Q: The target is the group 1 truncated hemoglobin of Candidatus Methylospira mobilis.

Target sequence: MTLFDEIGGFETLKRINKAFYDKVYAHPWLGQYFKLLPREQIEKQQADFIAQAIGGPDNYRGKAVISAHLHIFITEELFQIRESLLQAAFQETGAPAALIEKWNKIDQAFKPALISRSVAECSPRFPGDGILSFSAPEKTSAIK

Starting binder sequence: MSEEKREFLEFLKKQLKEMERFFAKMVEYYPENGGDPEDLFEAAEIVLRQYLKEMERKLEELLKRELEE

The two are predicted to dock like this:
């Protein structure tokens, strides 16, 4: 039996992702990065991504993780804010401990490749595309 | 060389640079974050599969466009 089966499959992942993206889209800084993204597609892509990573179906059809984030200036602070919202979503939904542990390990494994030290390390998706970078609204240091 | 084939070679070059960046950063940085090497291997497998799927899809797209001329 896979971890995917043990946690309740897509039903559980969808519940967590709803809680997570409710928080992400409402966040005064992180939400600006998601404003124009189709929420239902993003929720499905993350559910499919985590599902395959925990032994579920291989349904993920999004871009490679790095390709999807090259045009986004992601700092350590912004990453930590995302992670704190995810923990809040785990708590709200009563996510199984084994899923929490695995999901957090996956996020930490990708962190070094997603964080950039400057906008110069980012790349537009195509000629004429911009780099997404929004100023923190105030002193919004991540506290975790 | 056709424009489609040149486009694919440039796409392939970009994909390889992204993979190199990813694996180099993971291997260099991961132990300092107290990570388990097995987790690194699992993440590497995920990334490799994603890039292979993307390269295959791009090649299929190119071949269809050449047939349509």
């Amino acid at each position: 039996m896979t971890l995917f089966d043990e946690i309740g499959g897509f039903e559980t992942l969808k519940r967590i992702n709803k809680a997570f993206y409710d928080k992400v889209y409402a966040h005064p800084w992180l939400g600006q990065y998601f404003k124009l993204l189709p929420r239902e597609q993003i929720e499905k892509q993350q559910a499919d991504f985590i599902a395959q990573a925990i032994g579920g179906p291989d349904n993920y059809r999004g871009k490679a993780v790095i390709s999807a984030h090259l045009h986004i200036f992601i700092t350590e602070e912004l990453f930590q804010i995302r992670e704190s919202l995810l923990q809040a979503a785990f708590q709200e939904t009563g996510a199984p401990a084994a899923l929490i542990e695995k999901w957090n390990k996956i996020d930490q494994a990708f962190k070094p490749a997603l964080i950039s030290r400057s906008v110069a390390e980012c790349s537009p998706r195509f000629p004429g595309d911009g780099i997404l970078s929004f100023s923190a609204p105030e002193k919004t240091s991540a506290i975790k | 060389m056709s424009e489609e084939k040149r486009e694919f070679l440039e796409f392939l070059k970009k994909q390889l640079k992204e993979m190199e960046r990813f694996f180099a950063k993971m291997v260099e940085y991961y132990p300092e974050n107290g990570g388990d090497p097995e987790d690194l291997f699992e993440a590497a497998e995920i990334v490799l599969r994603q890039y292979l799927k993307e390269m295959e899809r791009k090649l299929e797209e190119l071949l269809k466009r050449e047939l349509e001329e």

A: All the structures and effects that follow are model predictions, and none has been tested experimentally.

Q: Tell me what D39G in the binder does to predicted affinity for the target.

A: Leaves it about unchanged, so the starting design remains the reference. D39, in the binder's second helix, rests against target K105. Glycine gives that up and only grazes target A109, which suggests the original contact contributes little.

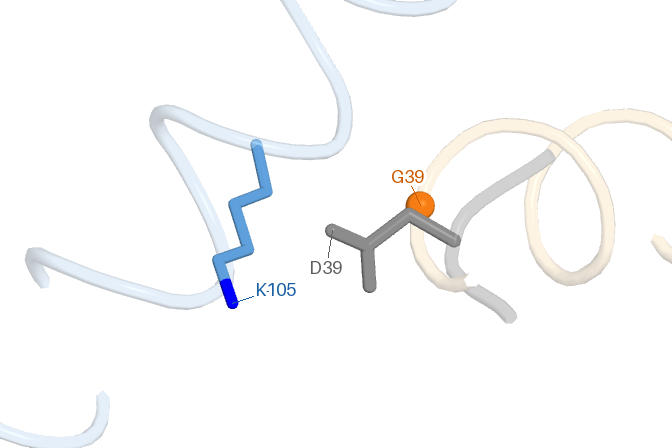
D39G beside target K105, with the old side chain in gray, the new one in orange and target residues in blue. In every panel, a dashed line is a polar contact in that particular model; the discussion ignores those that don't recur across predictions.

Q: Does K25F disrupt the binder's predicted association with the target?

A: Yes, and the change is dropped. K25, in the first helix, lies against target A113. A rigid, uncharged ring may suit this spot less than a flexible lysine, but the variant has no reliable pose to show why.

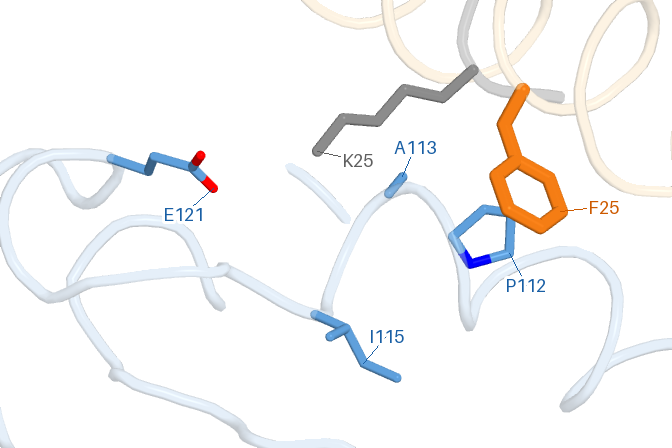
K25F with target P112, A113, I115 and E121.

Q: Summarise the predicted binding consequence of Q15H.

A: Essentially unaltered binding, and the reference stays. Glutamine and histidine at this first-helix position both just brush target S67, so little is gained or lost.

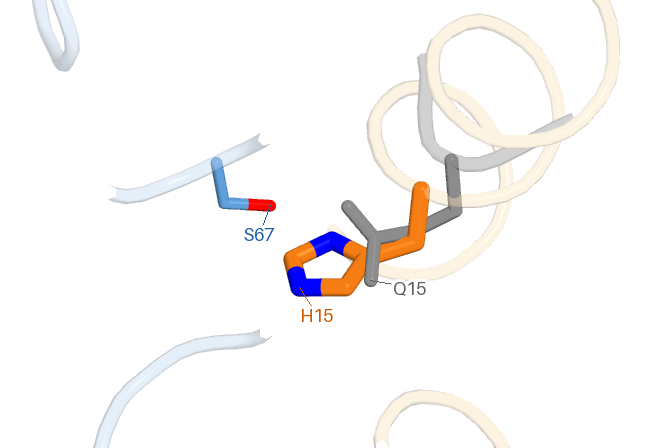
Q15H with target S67.

Q: Is the E18D/F22Y/F23V variant expected to bind more tightly than the reference?

A: No, about equally, and it is not kept. The shorter D18 retains the hydrogen bond to target S67 but loses target L70. Y22 stays against target I66 and A113, trading contact with F110 for a hydrogen bond to the A109 backbone. Position 23 has no lasting target contact either way. Binder E42 also switches its salt bridge from target K102 to K105. Gains and losses may cancel.

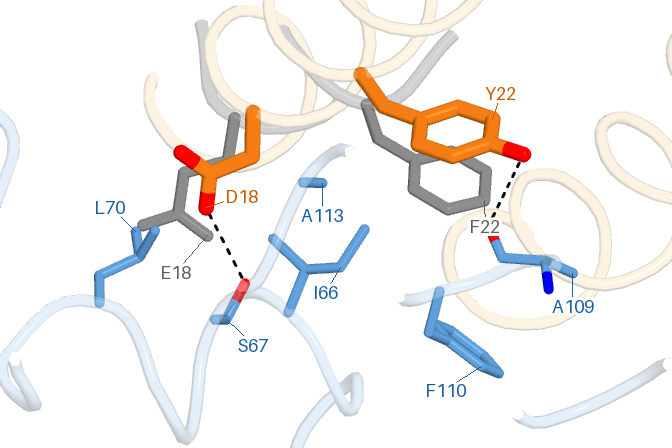
F22Y and E18D with target I66, S67, L70, A109, F110 and A113.

Q: How would you describe the predicted impact of Q50E on binding?

A: Negligible, most likely, so glutamine stays. Q50, in the second helix, touches target F49, Y60 and A64 and hydrogen-bonds to the V65 backbone. The similarly shaped glutamate keeps that bond, exchanging Y60 for side-chain packing with V65 and F110. The site appears to tolerate the charge.

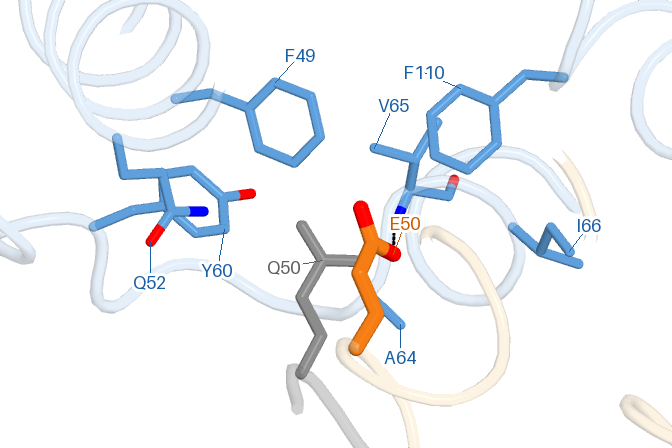
Q50E with target F49, Q52, Y60, A64, V65, I66 and F110.

Q: Tell me what E18K/A43D/Q50W does to predicted affinity.

A: Lowers it, and the set is discarded. The variant's placement is uncertain, so any explanation rests on the old contacts. E18K reverses the charge beside target S67 and L70, A43D puts an acid against nonpolar target A109 and F110, and Q50W brings bulk where glutamine bonds to the target's V65 backbone. Any of these could be responsible.

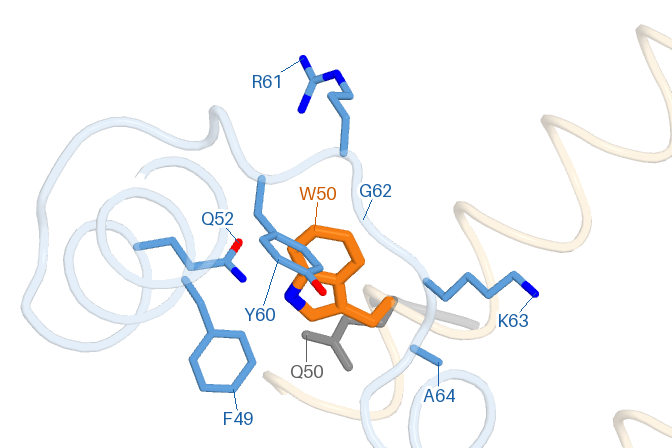
Q50W, with the variant laid onto the reference's pose, among target F49, Q52, Y60, R61, G62, K63 and A64.

Q: Does F22W disrupt the predicted association?

A: No, association is promoted, and this becomes the reference. F22, in the first helix, sits against target I66, F110 and A113. Tryptophan keeps I66 and A113, and the binder shifts. Its R21 now reaches target L70 and hydrogen-bonds to S116 and the A113 backbone, while some contacts go, including binder E42's salt bridge to target K102. The broader ring may cover this nonpolar patch better, though the shift makes the cause hard to pin down.

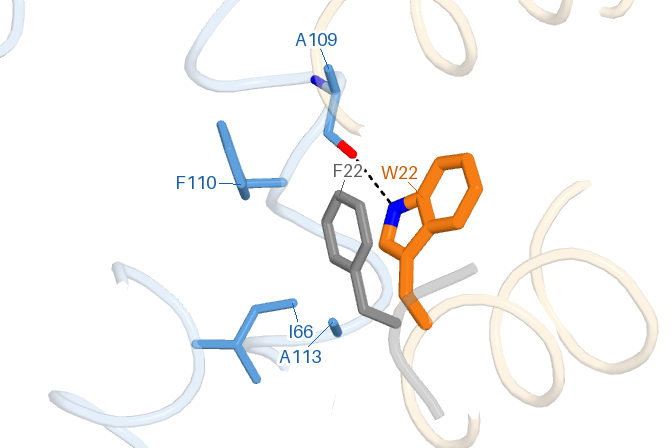
F22W with target I66, A109, F110 and A113.

Q: Summarise the predicted binding consequence of K14R/M19L/Q50N.

A: Enhanced binding, and all three changes enter the reference. In the shifted pose, Q50 touches target F49 and F110 and hydrogen-bonds to Q52. The shorter N50 keeps both rings, adds A64 and bonds to the V65 backbone instead. Binder Q15 gains a hydrogen bond to target S67, while binder R21 loses its recent contacts. Positions 14 and 19 make no steady target contact, so a better fit of asparagine is plausible, but this step cannot separate the three.

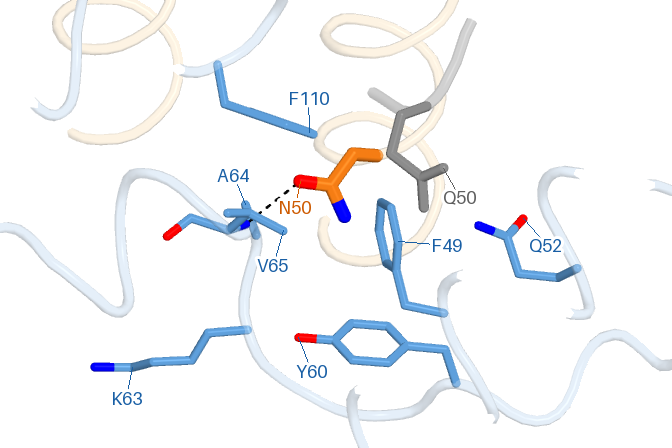
Q50N with target F49, Q52, Y60, K63, A64, V65 and F110.

Q: Is the Q15E variant expected to bind more tightly than the reference?

A: No; predicted binding is weaker, and Q15 stays. Both side chains hydrogen-bond to target S67, so the contacts do not explain the loss. An added negative charge near binder E18 may be unfavorable.

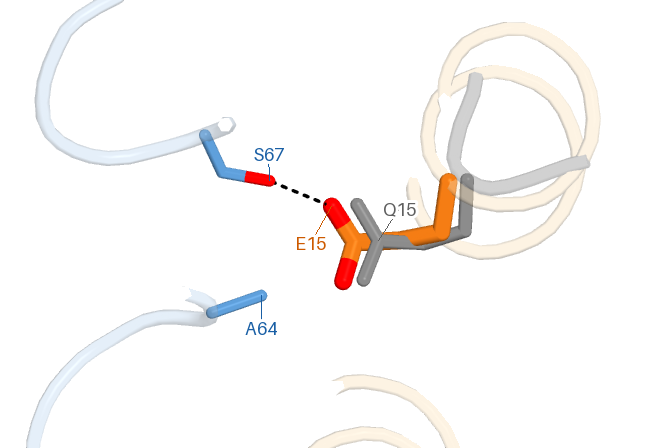
Q15E with target A64 and S67.

Q: How would you describe the predicted impact of R21F/I46M/R57N?

A: Strongly negative, most likely, so none is kept. Binder R57 lies along target R61 and hydrogen-bonds to the R61 and G62 backbone, whereas the short asparagine hardly reaches that loop. I46 nestles against target I106, A109 and F110, and methionine swaps F110 for K105. F21 gains target L70 and A113, where arginine only skimmed E121. The losses at 46 and 57 may outweigh that gain, but neither is isolated.

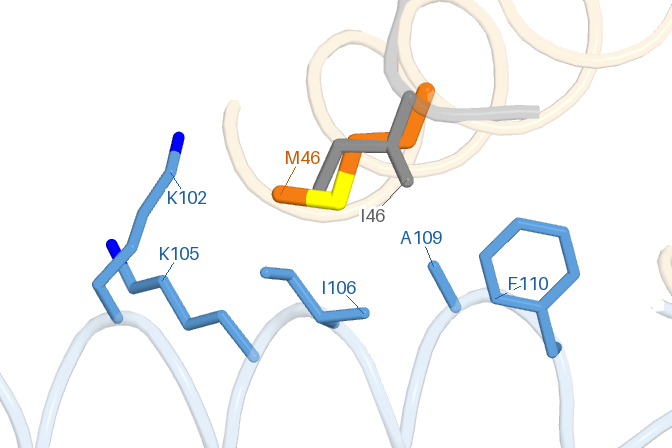
I46M with target K102, K105, I106, A109 and F110.

Q: Tell me what M26T does to predicted affinity.

A: Raises it, and T26 joins the reference. Both residues meet target P112 from the first helix, so the contacts offer no clear reason. A compact side chain may simply sit more comfortably against the proline ring.

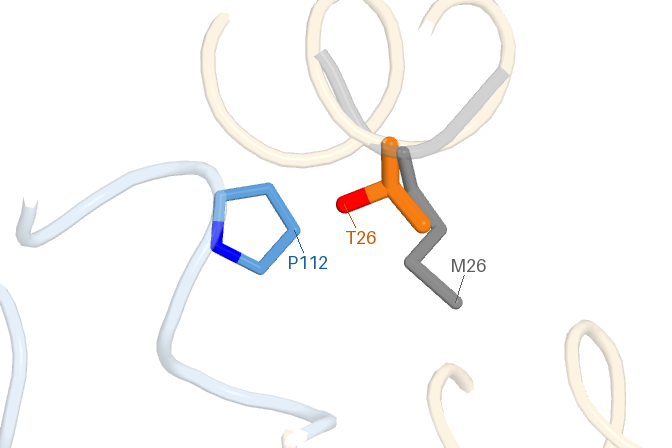
M26T with target P112.

Q: Does E54A/R65E/L67A disrupt the predicted association?

A: No, association is essentially unaffected, and the reference stands. Binder E54 leans on target K63 and hydrogen-bonds to the A64 backbone, while alanine makes only glancing contact with A64. Binder positions 65 and 67 have no steady target partner. E54's contacts seem dispensable in this combination, perhaps because binder R57 still bonds to the same loop, now using the target's Y60 backbone in place of R61.

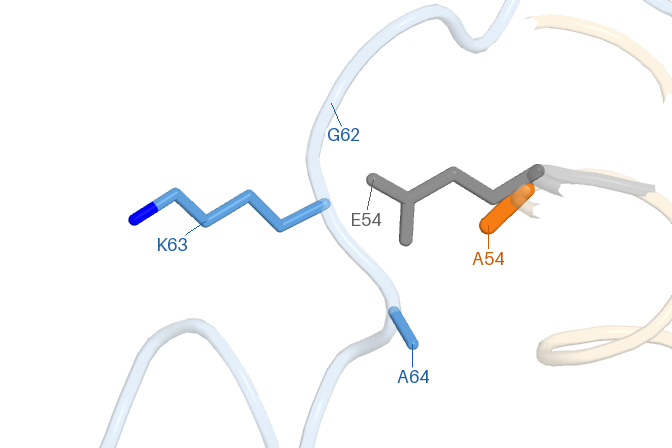
E54A with target G62, K63 and A64.

Q: Summarise the predicted binding consequence of Y51I.

A: Greatly reduced binding, so tyrosine stays. Y51, in the second helix, lies over target A64 and I66. Isoleucine loses I66 and scarcely meets A64. Being hydrophobic is apparently not enough here, and the ring's reach and flat face probably matter.

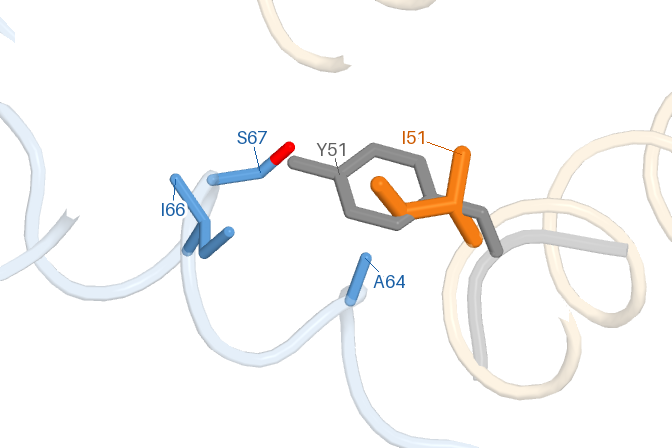
Y51I with target A64, I66 and S67.

Q: Is the Q15H/A43F/R57Q variant expected to bind more tightly than the reference?

A: No; predicted binding is much weaker, and it is set aside. H15 lacks the bond to target S67 that Q15 now makes, and Q57 loses arginine's bonds to the target's R61 and G62 backbone. F43 puts a large ring against target K105 and A109, where alanine sat against A109 alone. Binder K53 also ends up near the like-charged target R61. Q15H was neutral earlier, but there was no bond to lose then, so all three remain suspects.

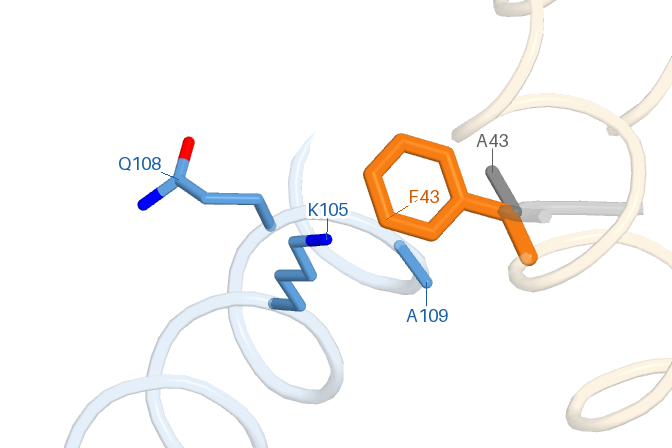
A43F with target K105, Q108 and A109.

Q: How would you describe the predicted impact of K25Q/K53F/E54M?

A: Strongly negative, most likely, and the reference holds. K25 by now hydrogen-bonds to the backbone of target P112 and I115, which glutamine fails to do. F53 touches target Q52 and D58 but cannot replace lysine's salt bridge to D58. M54 keeps contact with target A64 without the backbone bond. Since E54A was tolerated in another combination, the lost lysines are the likelier cause.

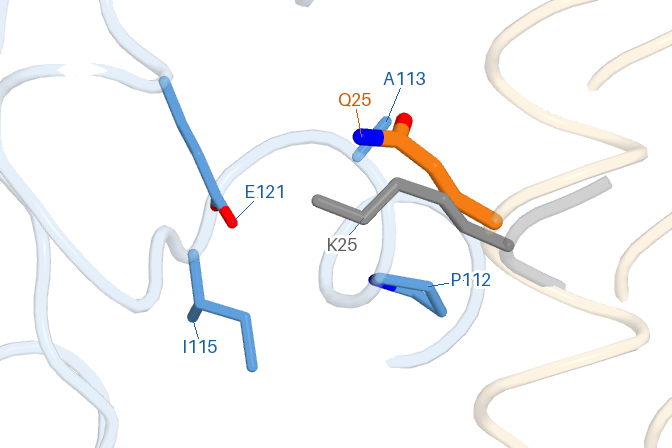
K25Q with target P112, A113, I115 and E121.

Q: Tell me what Q15E/W22Y/Y51I does to predicted affinity.

A: Lowers it sharply, and it is not adopted. E15 still bonds to target S67, but I51 only skims target A64 and I66. Y22 keeps target A113 and the bond to the A109 backbone that W22 makes in this reference, yet loses I66. Q15E and Y51I are each unfavorable alone, so W22Y's share is unknown.

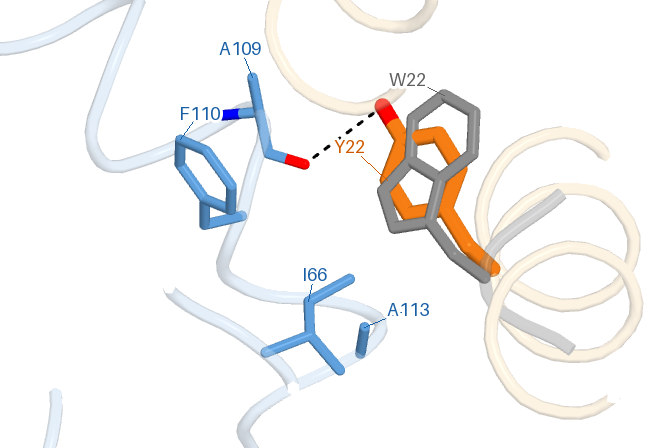
W22Y with target I66, A109, F110 and A113.

Q: Which design comes out best overall?

A: The one carrying K14R/M19L/W22-containing first-helix changes together with N50, in full K14R/M19L/F22W/M26T/Q50N. It is predicted to bind far better than the start, with a confidently modelled interface.

Its sequence: MSEEKREFLEFLKRQLKELERWFAKTVEYYPENGGDPEDLFEAAEIVLRNYLKEMERKLEELLKRELEE

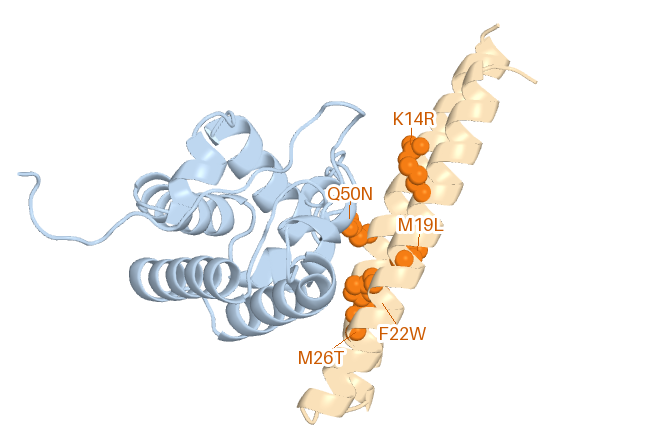
The final complex, with the target in pale blue, the binder in pale orange and side chains that differ from the start as orange spheres.

Q: What does this target want from a binder?

A: The predictions favor large aromatics around target I66, with tryptophan at binder position 22 and tyrosine at 51. Threonine at 26 is preferred to methionine against target P112. The best design also covers the target's I106, A109 and F110 surface with nonpolar A43, I46 and V47, though these are never changed singly.

Around that core, the predictions favor polar side chains that reach the target's backbone: lysine at 25 for P112 and I115, asparagine at 50 for V65, and arginine at 57 for R61 and G62. Binder Q15 and E18 bond to target S67, and binder K53 pairs with target D58. The evidence for 18, 50, 53 and 57 comes mostly from grouped changes. Binder positions 39 and 54 look more forgiving.

The clearest things to avoid, each predicted to weaken binding on its own, are isoleucine at 51, phenylalanine at 25 and glutamate at 15. More tentatively, the predictions discourage bulk or charge at 43, a shorter side chain at 57 and losing the positive charge at 53.